# Design review: an Fv against a Geotalea PWHR motif protein

The target, a methylated DNA–protein cysteine S-methyltransferase-related PWHR motif protein from Geotalea: MKSPNNYSHIYSIVACIPNGRVATYGQIARLAGIPGGARLVGYALSVLADRSIPWHRVVNARGEISPRSGSVTAGDVQRLRLEEEGVQFDRQGRIVLSRYQWRQQHGARQIA

The starting antibody Fv: VH: QVQLQESGPGLVKPSETLSLTCAVSGHSITKRDYLGWIRQPPGRGLEWIGSIIVRRRTSTNPSLKSRATISVDTSKNQFSLKLNSVTAADTAVYYCARFDVQTFGFAYWGQGTLVTVSS VL: DIQLTQSPSFLSASVGDRVTIICRASQGIGFGLAWYQQKPGKAPKLLIYAADILHSGVPSRFSGSGSGTEFTLTISSLQPEDFATYYCQQSNDTQFTFGQGTKVEIK

Structure prediction before any mutation:
Amino acid sequence: MKSPNNYSHIYSIVACIPNGRVATYGQIARLAGIPGGARLVGYALSVLADRSIPWHRVVNARGEISPRSGSVTAGDVQRLRLEEEGVQFDRQGRIVLSRYQWRQQHGARQIA
Amino acid sequence: QVQLQESGPGLVKPSETLSLTCAVSGHSITKRDYLGWIRQPPGRGLEWIGSIIVRRRTSTNPSLKSRATISVDTSKNQFSLKLNSVTAADTAVYYCARFDVQTFGFAYWGQGTLVTVSS
Amino acid sequence: DIQLTQSPSFLSASVGDRVTIICRASQGIGFGLAWYQQKPGKAPKLLIYAADILHSGVPSRFSGSGSGTEFTLTISSLQPEDFATYYCQQSNDTQFTFGQGTKVEIK
């Protein structure tokens, strides 16, 4: 596993998540060519230095916030940023992924 | 432009409750706001009192949390601090502030109001 | 509780000097640190957030660095308007804390 190349690719994919949409860690891993690498995506985001990358738009497979580096404040900020973008959370703190999950164009992966 | 302004009594007697209100203008308070109170005793440093994310989370300084209550009145576009059982040690300039989720910092501050606790 | 300790607590400097202020956290806080400037009789003003990003309108002579437990605020060439007290503040957990402050005075 080559950490620097994988991190750069992960960040470029996360940068493409639109305002008001979310992606799961597994979804980002698959788009980055590392299926099963959801934990690697989580680690890459936890060490992210470029704060212009929309890390707040990445959630777990249940549509829940997983605060990077264990920071409760980062979790609170993540939710507040998503709500500002129009993303709604249910009573259990989950995002309805069928409504908010980023949907790449069909065939976008095939145009590589 | 967002502006914050503290108001309340400048003099409070020991053992009574300090009550302050922050009026917000240029912005309507919503459940997405992250609001706080900070104080500064004369000649001393800044001390965080507490913060509130409307209807979601209230956090207070552990040394004060049994005495401090933060509340929000969205119909008046205001948020408030109550500090019970005050002593002379609670004499300070009190600031209200708004935490900016883009900067992870208090980017908006009121001008501050001095509250003196004196018999 | 996350404690922040600034050093020095006080410094005397001349216009044009390079000034460095250190903030140390009692445990790791990632990049969750902000710097504020406060002039007498005024509210604090946010200078630096996320350890090293200048807030809008802050002069480029100010810079921040660090992560984890040690952070630095630097003023590359001190100006007359920079004589003030500087505070670091962590937001890594919901119980925010400020450093004790560093007063920068005219030599």
């Amino acid at each position: 596993m080559k950490s620097p190349n994988n991190y750069s690719h992960i960040y470029s994919i996360v940068a493409c998540i639109p305002n008001g949409r979310v992606a799961t860690y597994g979804q980002i891993a698959r788009l980055a060519g590392i299926p099963g690498g959801a934990r690697l995506v989580g680690y890459a985001l936890s060490v992210l230095a470029d704060r212009s990358i929309p890390w707040h738009r990445v959630v777990n497979a249940r549509g829940e916030i997983s605060p990077r580096s264990g920071s409760v404040t980062a979790g609170d900020v993540q939710r507040l940023r998503l709500e500002e973008e129009g993303v709604q959370f249910d009573r259990q703190g989950r995002i309805v992924l069928s409504r908010y999950q980023w949907r790449q164009q069909h065939g976008a992966r095939q145009i590589a | 432009q967002v502006q914050l302004q503290e108001s309340g009594p400048g003099l409070v007697k020991p053992s009574e409750t300090l009550s302050l209100t922050c009026a917000v203008s240029g912005h309507s308070i919503t459940k997405r706001d992250y609001l706080g109170w900070i104080r500064q005793p004369p000649g001393r440093g800044l001390e965080w009192i507490g913060s509130i994310i409307v209807r979601r989370r209230t956090s207070t300084n552990p040394s004060l949390k049994s005495r401090a209550t933060i509340s929000v009145d969205t119909s008046k576009n205001q948020f408030s601090l109550k500090l019970n059982s005050v002593t002379a040690a609670d004499t300070a300039v009190y600031y209200c502030a708004r935490f900016d989720v883009q900067t992870f910092g208090f980017a908006y501050w009121g001008q501050g109001t001095l509250v003196t606790v004196s018999s | 509780d996350i404690q922040l300790t600034q050093s020095p607590s006080f410094l005397s400097a001349s216009v044009g000097d390079r000034v460095t202020i250190i903030c140390r956290a009692s445990q790791g806080i990632g990049f969750g640190l902000a710097w504020y400037q406060q002039k007498p009789g005024k509210a604090p003003k946010l200078l630096i957030y996320a350890a090293d990003i200048l807030h809008s309108g802050v002069p480029s002579r100010f810079s921040g660095s660090g992560s984890g437990t040690e952070f630095t605020l630097t003023i590359s060439s001190l100006q007359p308007e920079d004589f003030a007290t500087y505070y670091c503040q962590q937001s890594n957990d919901t119980q925010f804390t400020f450093g004790q402050g560093t007063k920068v005075e005219i030599k």

Numbering is sequential along each chain. Antibody residues are marked VH or VL, and unmarked residues belong to the target. Every structure and outcome here was computed, and none was measured.

The site centered on the helical stretch from V72 to E84, with the preceding loop and R51 alongside. VH R32, VH R56 and VH R57 formed salt bridges with E84, E83 and D76, respectively. VH I53 and VH V101 covered L80, CDR-H3 made backbone hydrogen bonds with R81, and CDR-L3 did likewise with S71 and T73.

## 1. VL G30N/I53S

VL G30N/I53S increased predicted affinity over the starting design and became the current lead. In CDR-L1, the new asparagine brushed S69, where glycine had made no lasting contact. In CDR-L2, isoleucine had rested against R51, while serine only grazed it. A small polar residue may suit that charged neighbor better, although this mutant alone could not separate the edits.

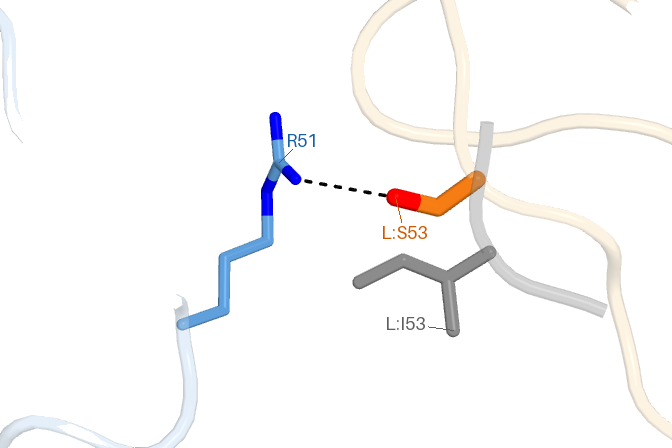
VL I53S beside R51, with the old side chain gray, the new one orange and the target blue. The close-ups each come from a single predicted structure, whose polar contacts are dashed; a bond that most other predictions lack is treated as absent in the text.

## 2. VH Y34A and VL S91F

VH Y34A with VL S91F was predicted to destabilize the complex severely. The CDR-H1 tyrosine had lightly touched T73, D76 and L80, and the CDR-L3 serine had made a backbone hydrogen bond with T73. The mutant could not be placed reliably, so a cavity from alanine or crowding from phenylalanine remained conjecture.

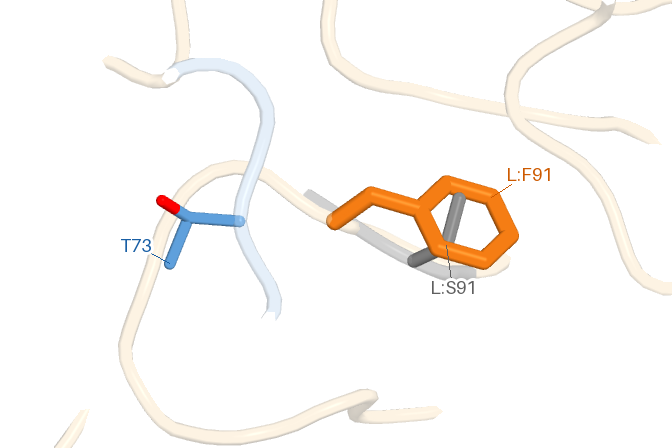
VL S91F next to T73.

## 3. VL N30G

Reverting with VL N30G left predicted affinity about the same, and the current lead kept its asparagine. The faint S69 contact disappeared, while VL F31 gained contact with V47. Since the asparagine appeared dispensable, the earlier gain probably came from VL I53S.

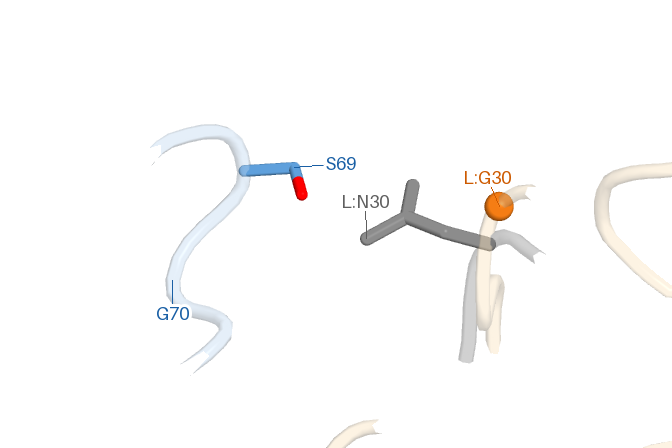
VL N30G near S69 and G70.

## 4. VH R56Y/F99D

Predicted affinity decreased sharply with VH R56Y/F99D. In CDR-H2, the arginine had paired with E83 and lain against R79 despite their like charges. In CDR-H3, the phenylalanine had contacted T73. No dependable pose emerged, but losing a salt bridge and putting a carboxylate in an aromatic ring's place were both plausible costs.

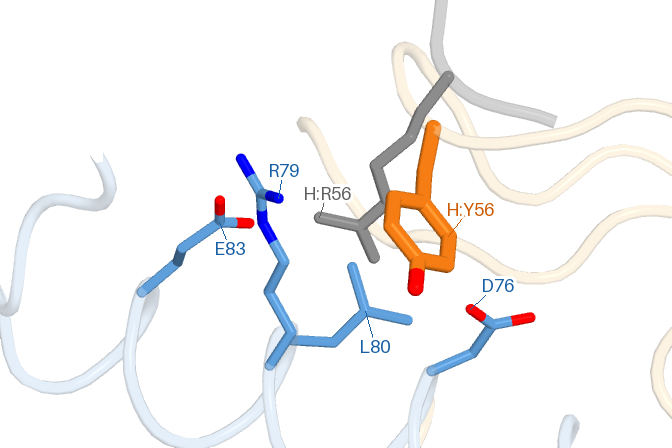
VH R56Y laid onto the earlier design's pose, with D76, R79, L80 and E83.

## 5. VH I53V

VH I53V was expected to hurt, so isoleucine stayed. Both side chains reached D76 and L80 from CDR-H2, but valine, one carbon smaller, probably filled the space less well. The VH R32 salt bridge to E84 also vanished. New contacts from VH R57 to V72 and from VL F31 to V47 and A49 evidently did not compensate.

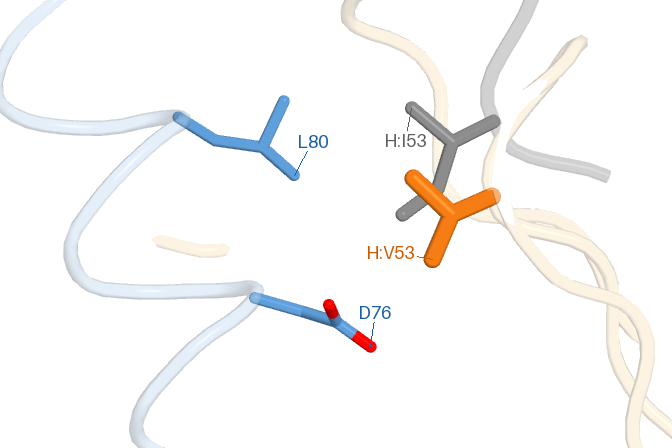
VH I53V against D76 and L80.

## 6. VH F99I/F104H

The CDR-H3 pair VH F99I/F104H was predicted to destabilize the complex greatly. VH F99 had met T73, while VH F104 had nestled among W55, T73, A74 and V77. The mutant's placement was too uncertain to show new contacts, and the loss could not be assigned to either edit.

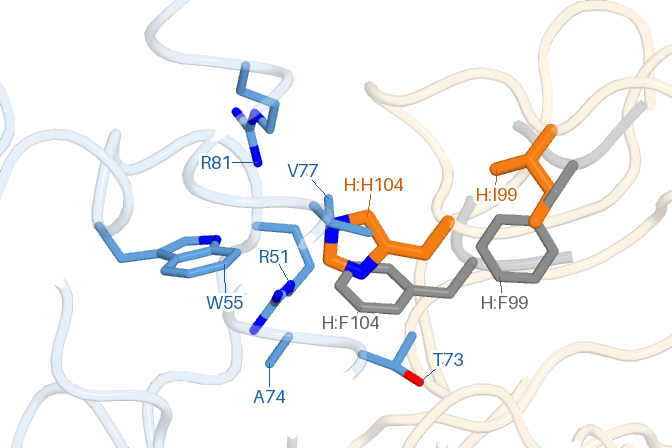
VH F99I/F104H with R51, W55, T73, A74, V77 and R81.

## 7. VH R56N and VL A50V

Combining VH R56N with VL A50V caused a large decrease in predicted affinity. Asparagine could not reproduce the arginine's salt bridge to E83. In CDR-L2, VL A50 had sat against R51 and shared a backbone hydrogen bond with it, so a branched valine may have been too bulky. Without a trustworthy pose, neither explanation could be checked.

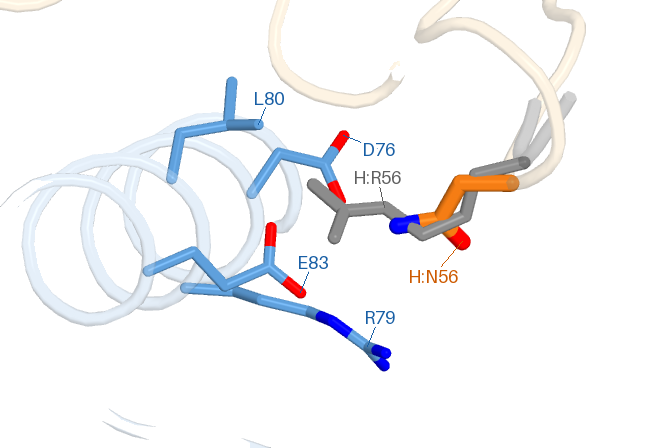
VH R56N near D76, R79, L80 and E83.

## 8. VH F99L

VH F99L alone was expected to hurt badly. Leucine kept the hydrophobic character of the ring that had contacted T73, yet no convincing pose remained. The ring's shape therefore seemed important, perhaps as a support for CDR-H3. Its removal could also have been enough to explain mutants 4 and 6.

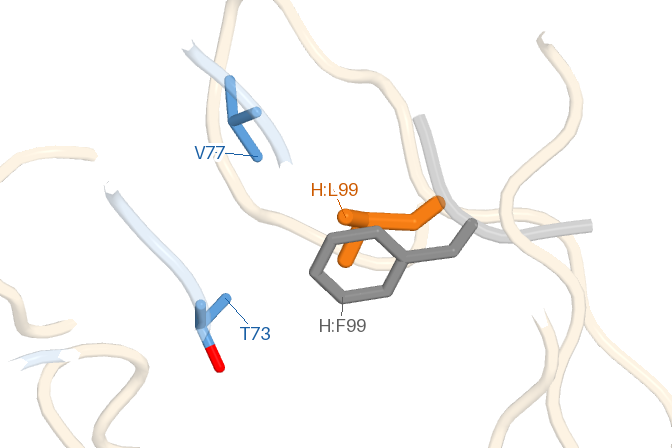
VH F99L beside T73 and V77.

## 9. VH Y34L/R56K

With VH Y34L/R56K, predicted affinity decreased steeply. Lysine preserved the arginine's E83 salt bridge and its contact with R79. Leucine lost the tyrosine's light touches on T73, D76 and L80, and VH F104 came away from T73. This cast suspicion on the tyrosine's removal, shared with mutant 2, without clearing lysine.

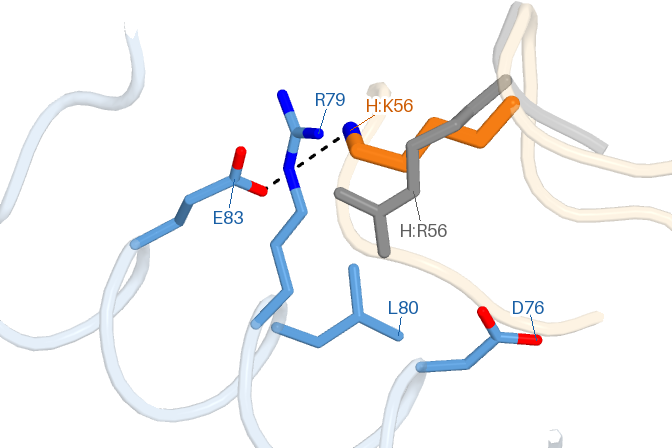
VH R56K with D76, R79, L80 and E83.

## 10. VH V101I

VH V101I was expected to make little difference and was not kept. Like valine, isoleucine contacted V77 and L80 from CDR-H3 and retained the backbone hydrogen bond with R81. It added packing against R81, while VH R32 lost its salt bridge to E84. These changes may have offset each other, or both may have been minor.

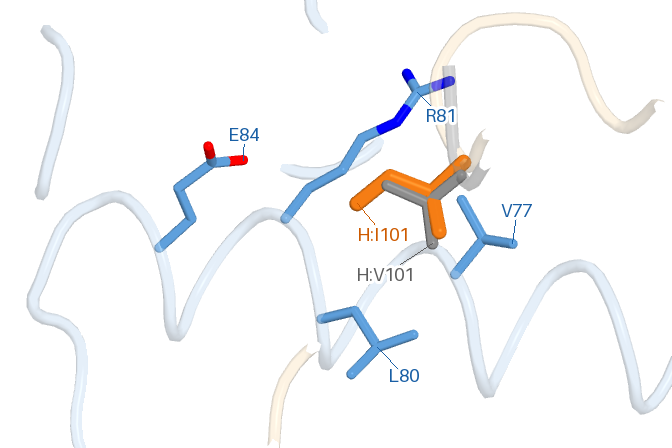
VH V101I among V77, L80, R81 and E84.

## 11. VL N92Y

VL N92Y was predicted to stabilize the complex and entered the current lead. This CDR-L3 position kept its backbone hydrogen bond with S71, and the tyrosine now also lay against G70 and S71. Glycine leaves a loop's backbone accessible to a flat ring, which may explain the gain. VL F31 also picked up contact with V47.

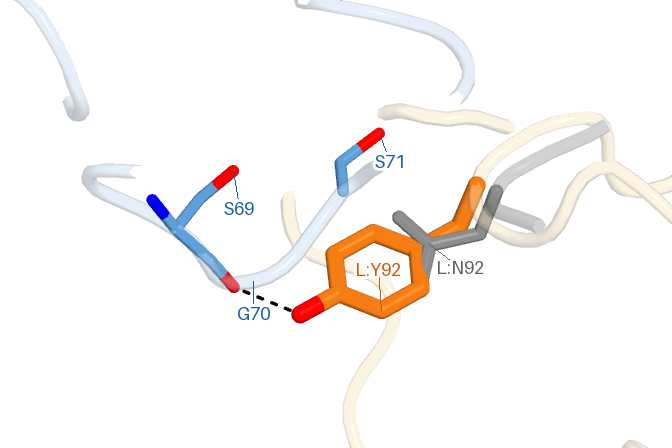
VL N92Y alongside S69, G70 and S71.

## 12. VH R56Q/R57N

VH R56Q/R57N was expected to hurt considerably. The CDR-H2 arginines had formed salt bridges with E83 and D76. Glutamine merely skimmed D76, R79 and L80, and asparagine made no persistent contact. The VH R32 bridge to E84 and the VH Q102 backbone hydrogen bond with R81 were lost too. Neutral amides appeared to be poor substitutes opposite these acidic residues.

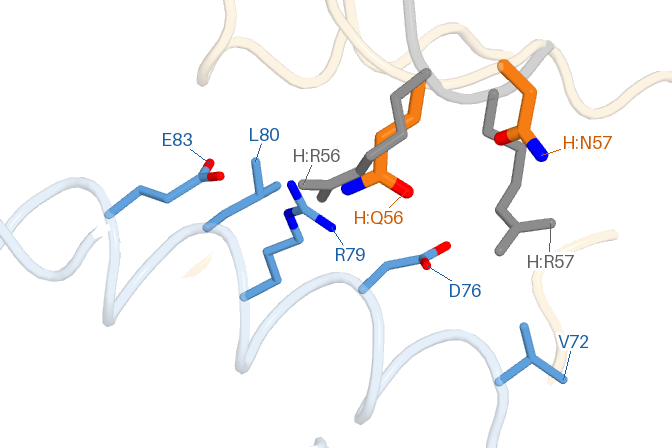
VH R56Q/R57N with V72, D76, R79, L80 and E83.

## 13. VH R32V and VL F96M

A large decrease in predicted affinity followed VH R32V with VL F96M. In CDR-H1, valine still contacted E83 and E84 but could not form the E84 salt bridge. In CDR-L3, methionine gave up the phenylalanine's contact with T73. Elsewhere, VH R56 lost its E83 bridge, VH F99 left T73, and VH V101 lost its backbone hydrogen bond with R81. Fresh contacts at L80 and R81 apparently fell short, and neither edit could be singled out.

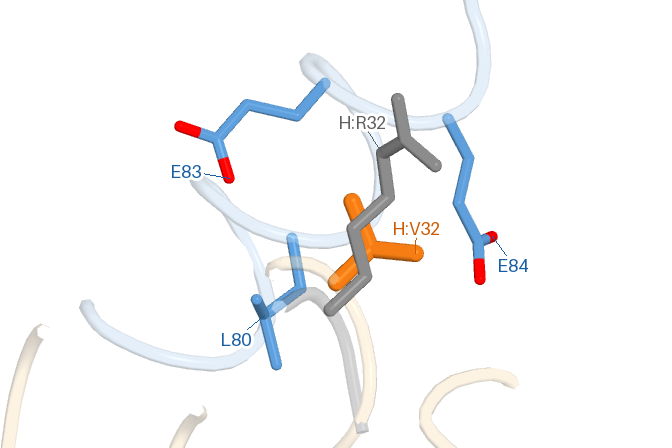
VH R32V near L80, E83 and E84.

## 14. VH F104I and VL F31N

Predicted affinity increased with VH F104I and VL F31N, and both were carried into the current lead. VH F104 had contacted W55, T73, A74 and V77, whereas isoleucine only grazed R81. VL F31 had met V47, whereas asparagine just brushed R51. VH R32 also lost its packing with E84, VH F99 its contact with T73, and VL T94 its backbone hydrogen bond with T73. These thinner contacts did not explain the gain, which could be credited only to the pair.

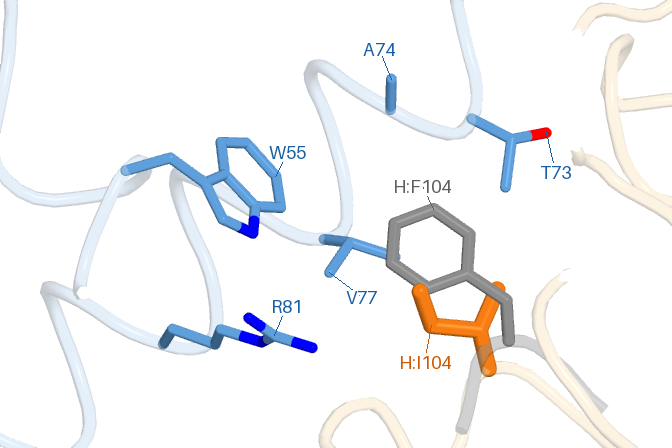
VH F104I with W55, T73, A74, V77 and R81.

## 15. VH V101Q/Q102A

VH V101Q/Q102A was predicted to destabilize the complex markedly. The valine had packed against V77, L80 and R81, the original glutamine against R81, and both had made backbone hydrogen bonds with R81. Their replacements made only glancing contacts, suggesting that the old side chains had helped position the CDR-H3 backbone. VL A50 also left R51, although VH I104 reached A74 and VL F96 reached T73.

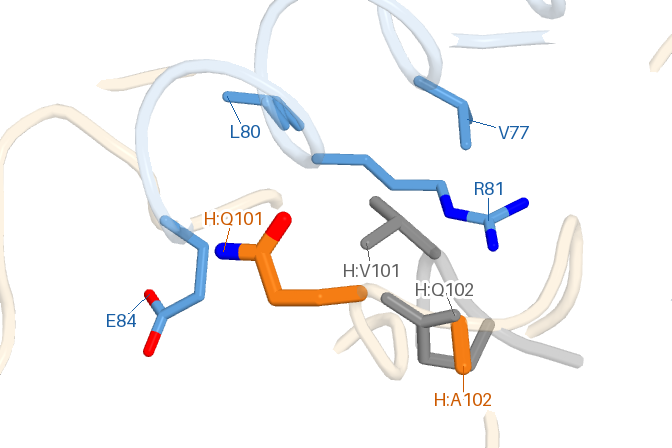
VH V101Q/Q102A beside V77, L80, R81 and E84.

## 16. VH R56T and VL Y49K

Together, VH R56T and VL Y49K were expected to hurt greatly. Threonine lost the arginine's contact with R79 and its bridge to E83. The VL framework position had no consistent target contact as tyrosine or lysine, and VL T94 regained its backbone hydrogen bond with T73. The missing arginine was the more visible cause, but an indirect framework effect remained possible.

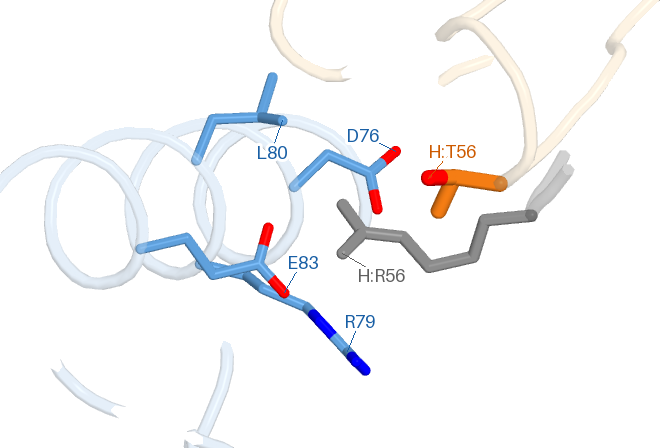
VH R56T near D76, R79, L80 and E83.

## The final design and what the predictions favored

The best design was mutant 14, carrying VH F104I and VL G30N/F31N/I53S/N92Y, with predicted affinity far above that of the starting Fv.

Its sequence: VH: QVQLQESGPGLVKPSETLSLTCAVSGHSITKRDYLGWIRQPPGRGLEWIGSIIVRRRTSTNPSLKSRATISVDTSKNQFSLKLNSVTAADTAVYYCARFDVQTIGFAYWGQGTLVTVSS VL: DIQLTQSPSFLSASVGDRVTIICRASQGINNGLAWYQQKPGKAPKLLIYAADSLHSGVPSRFSGSGSGTEFTLTISSLQPEDFATYYCQQSYDTQFTFGQGTKVEIK

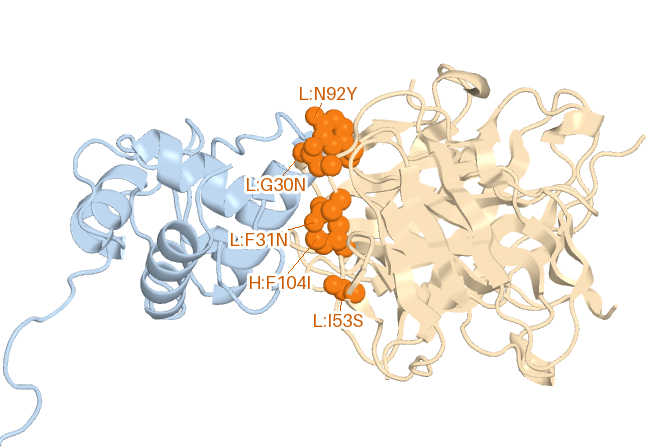
The whole final complex, with the target pale blue, the binder pale orange and side chains that differ from the start as orange spheres.

The predictions favored hydrophobic contact with V77 and L80, bordered by positive charge toward D76 and E83. That meant isoleucine over valine at VH 53, valine or isoleucine at VH 101, and VH Q102 against R81. It also meant arginines at VH 32, 56 and 57: every mutant replacing one fared far worse, though none tested such an edit alone.

On the VL side, the predictions favored CDR-L3 backbone hydrogen bonds with S71 and T73, a tyrosine at VL 92 against the S69–S71 loop, and a small polar residue at VL 53 near R51. VH I104 and VL N31 were favored as a pair.

The clearest edit to avoid was removing the VH F99 ring, even though it made no steady target contact in the final model. Replacing VH Y34 or VL F96, or enlarging VL A50 or VL S91, also looked risky, on evidence from combined edits only.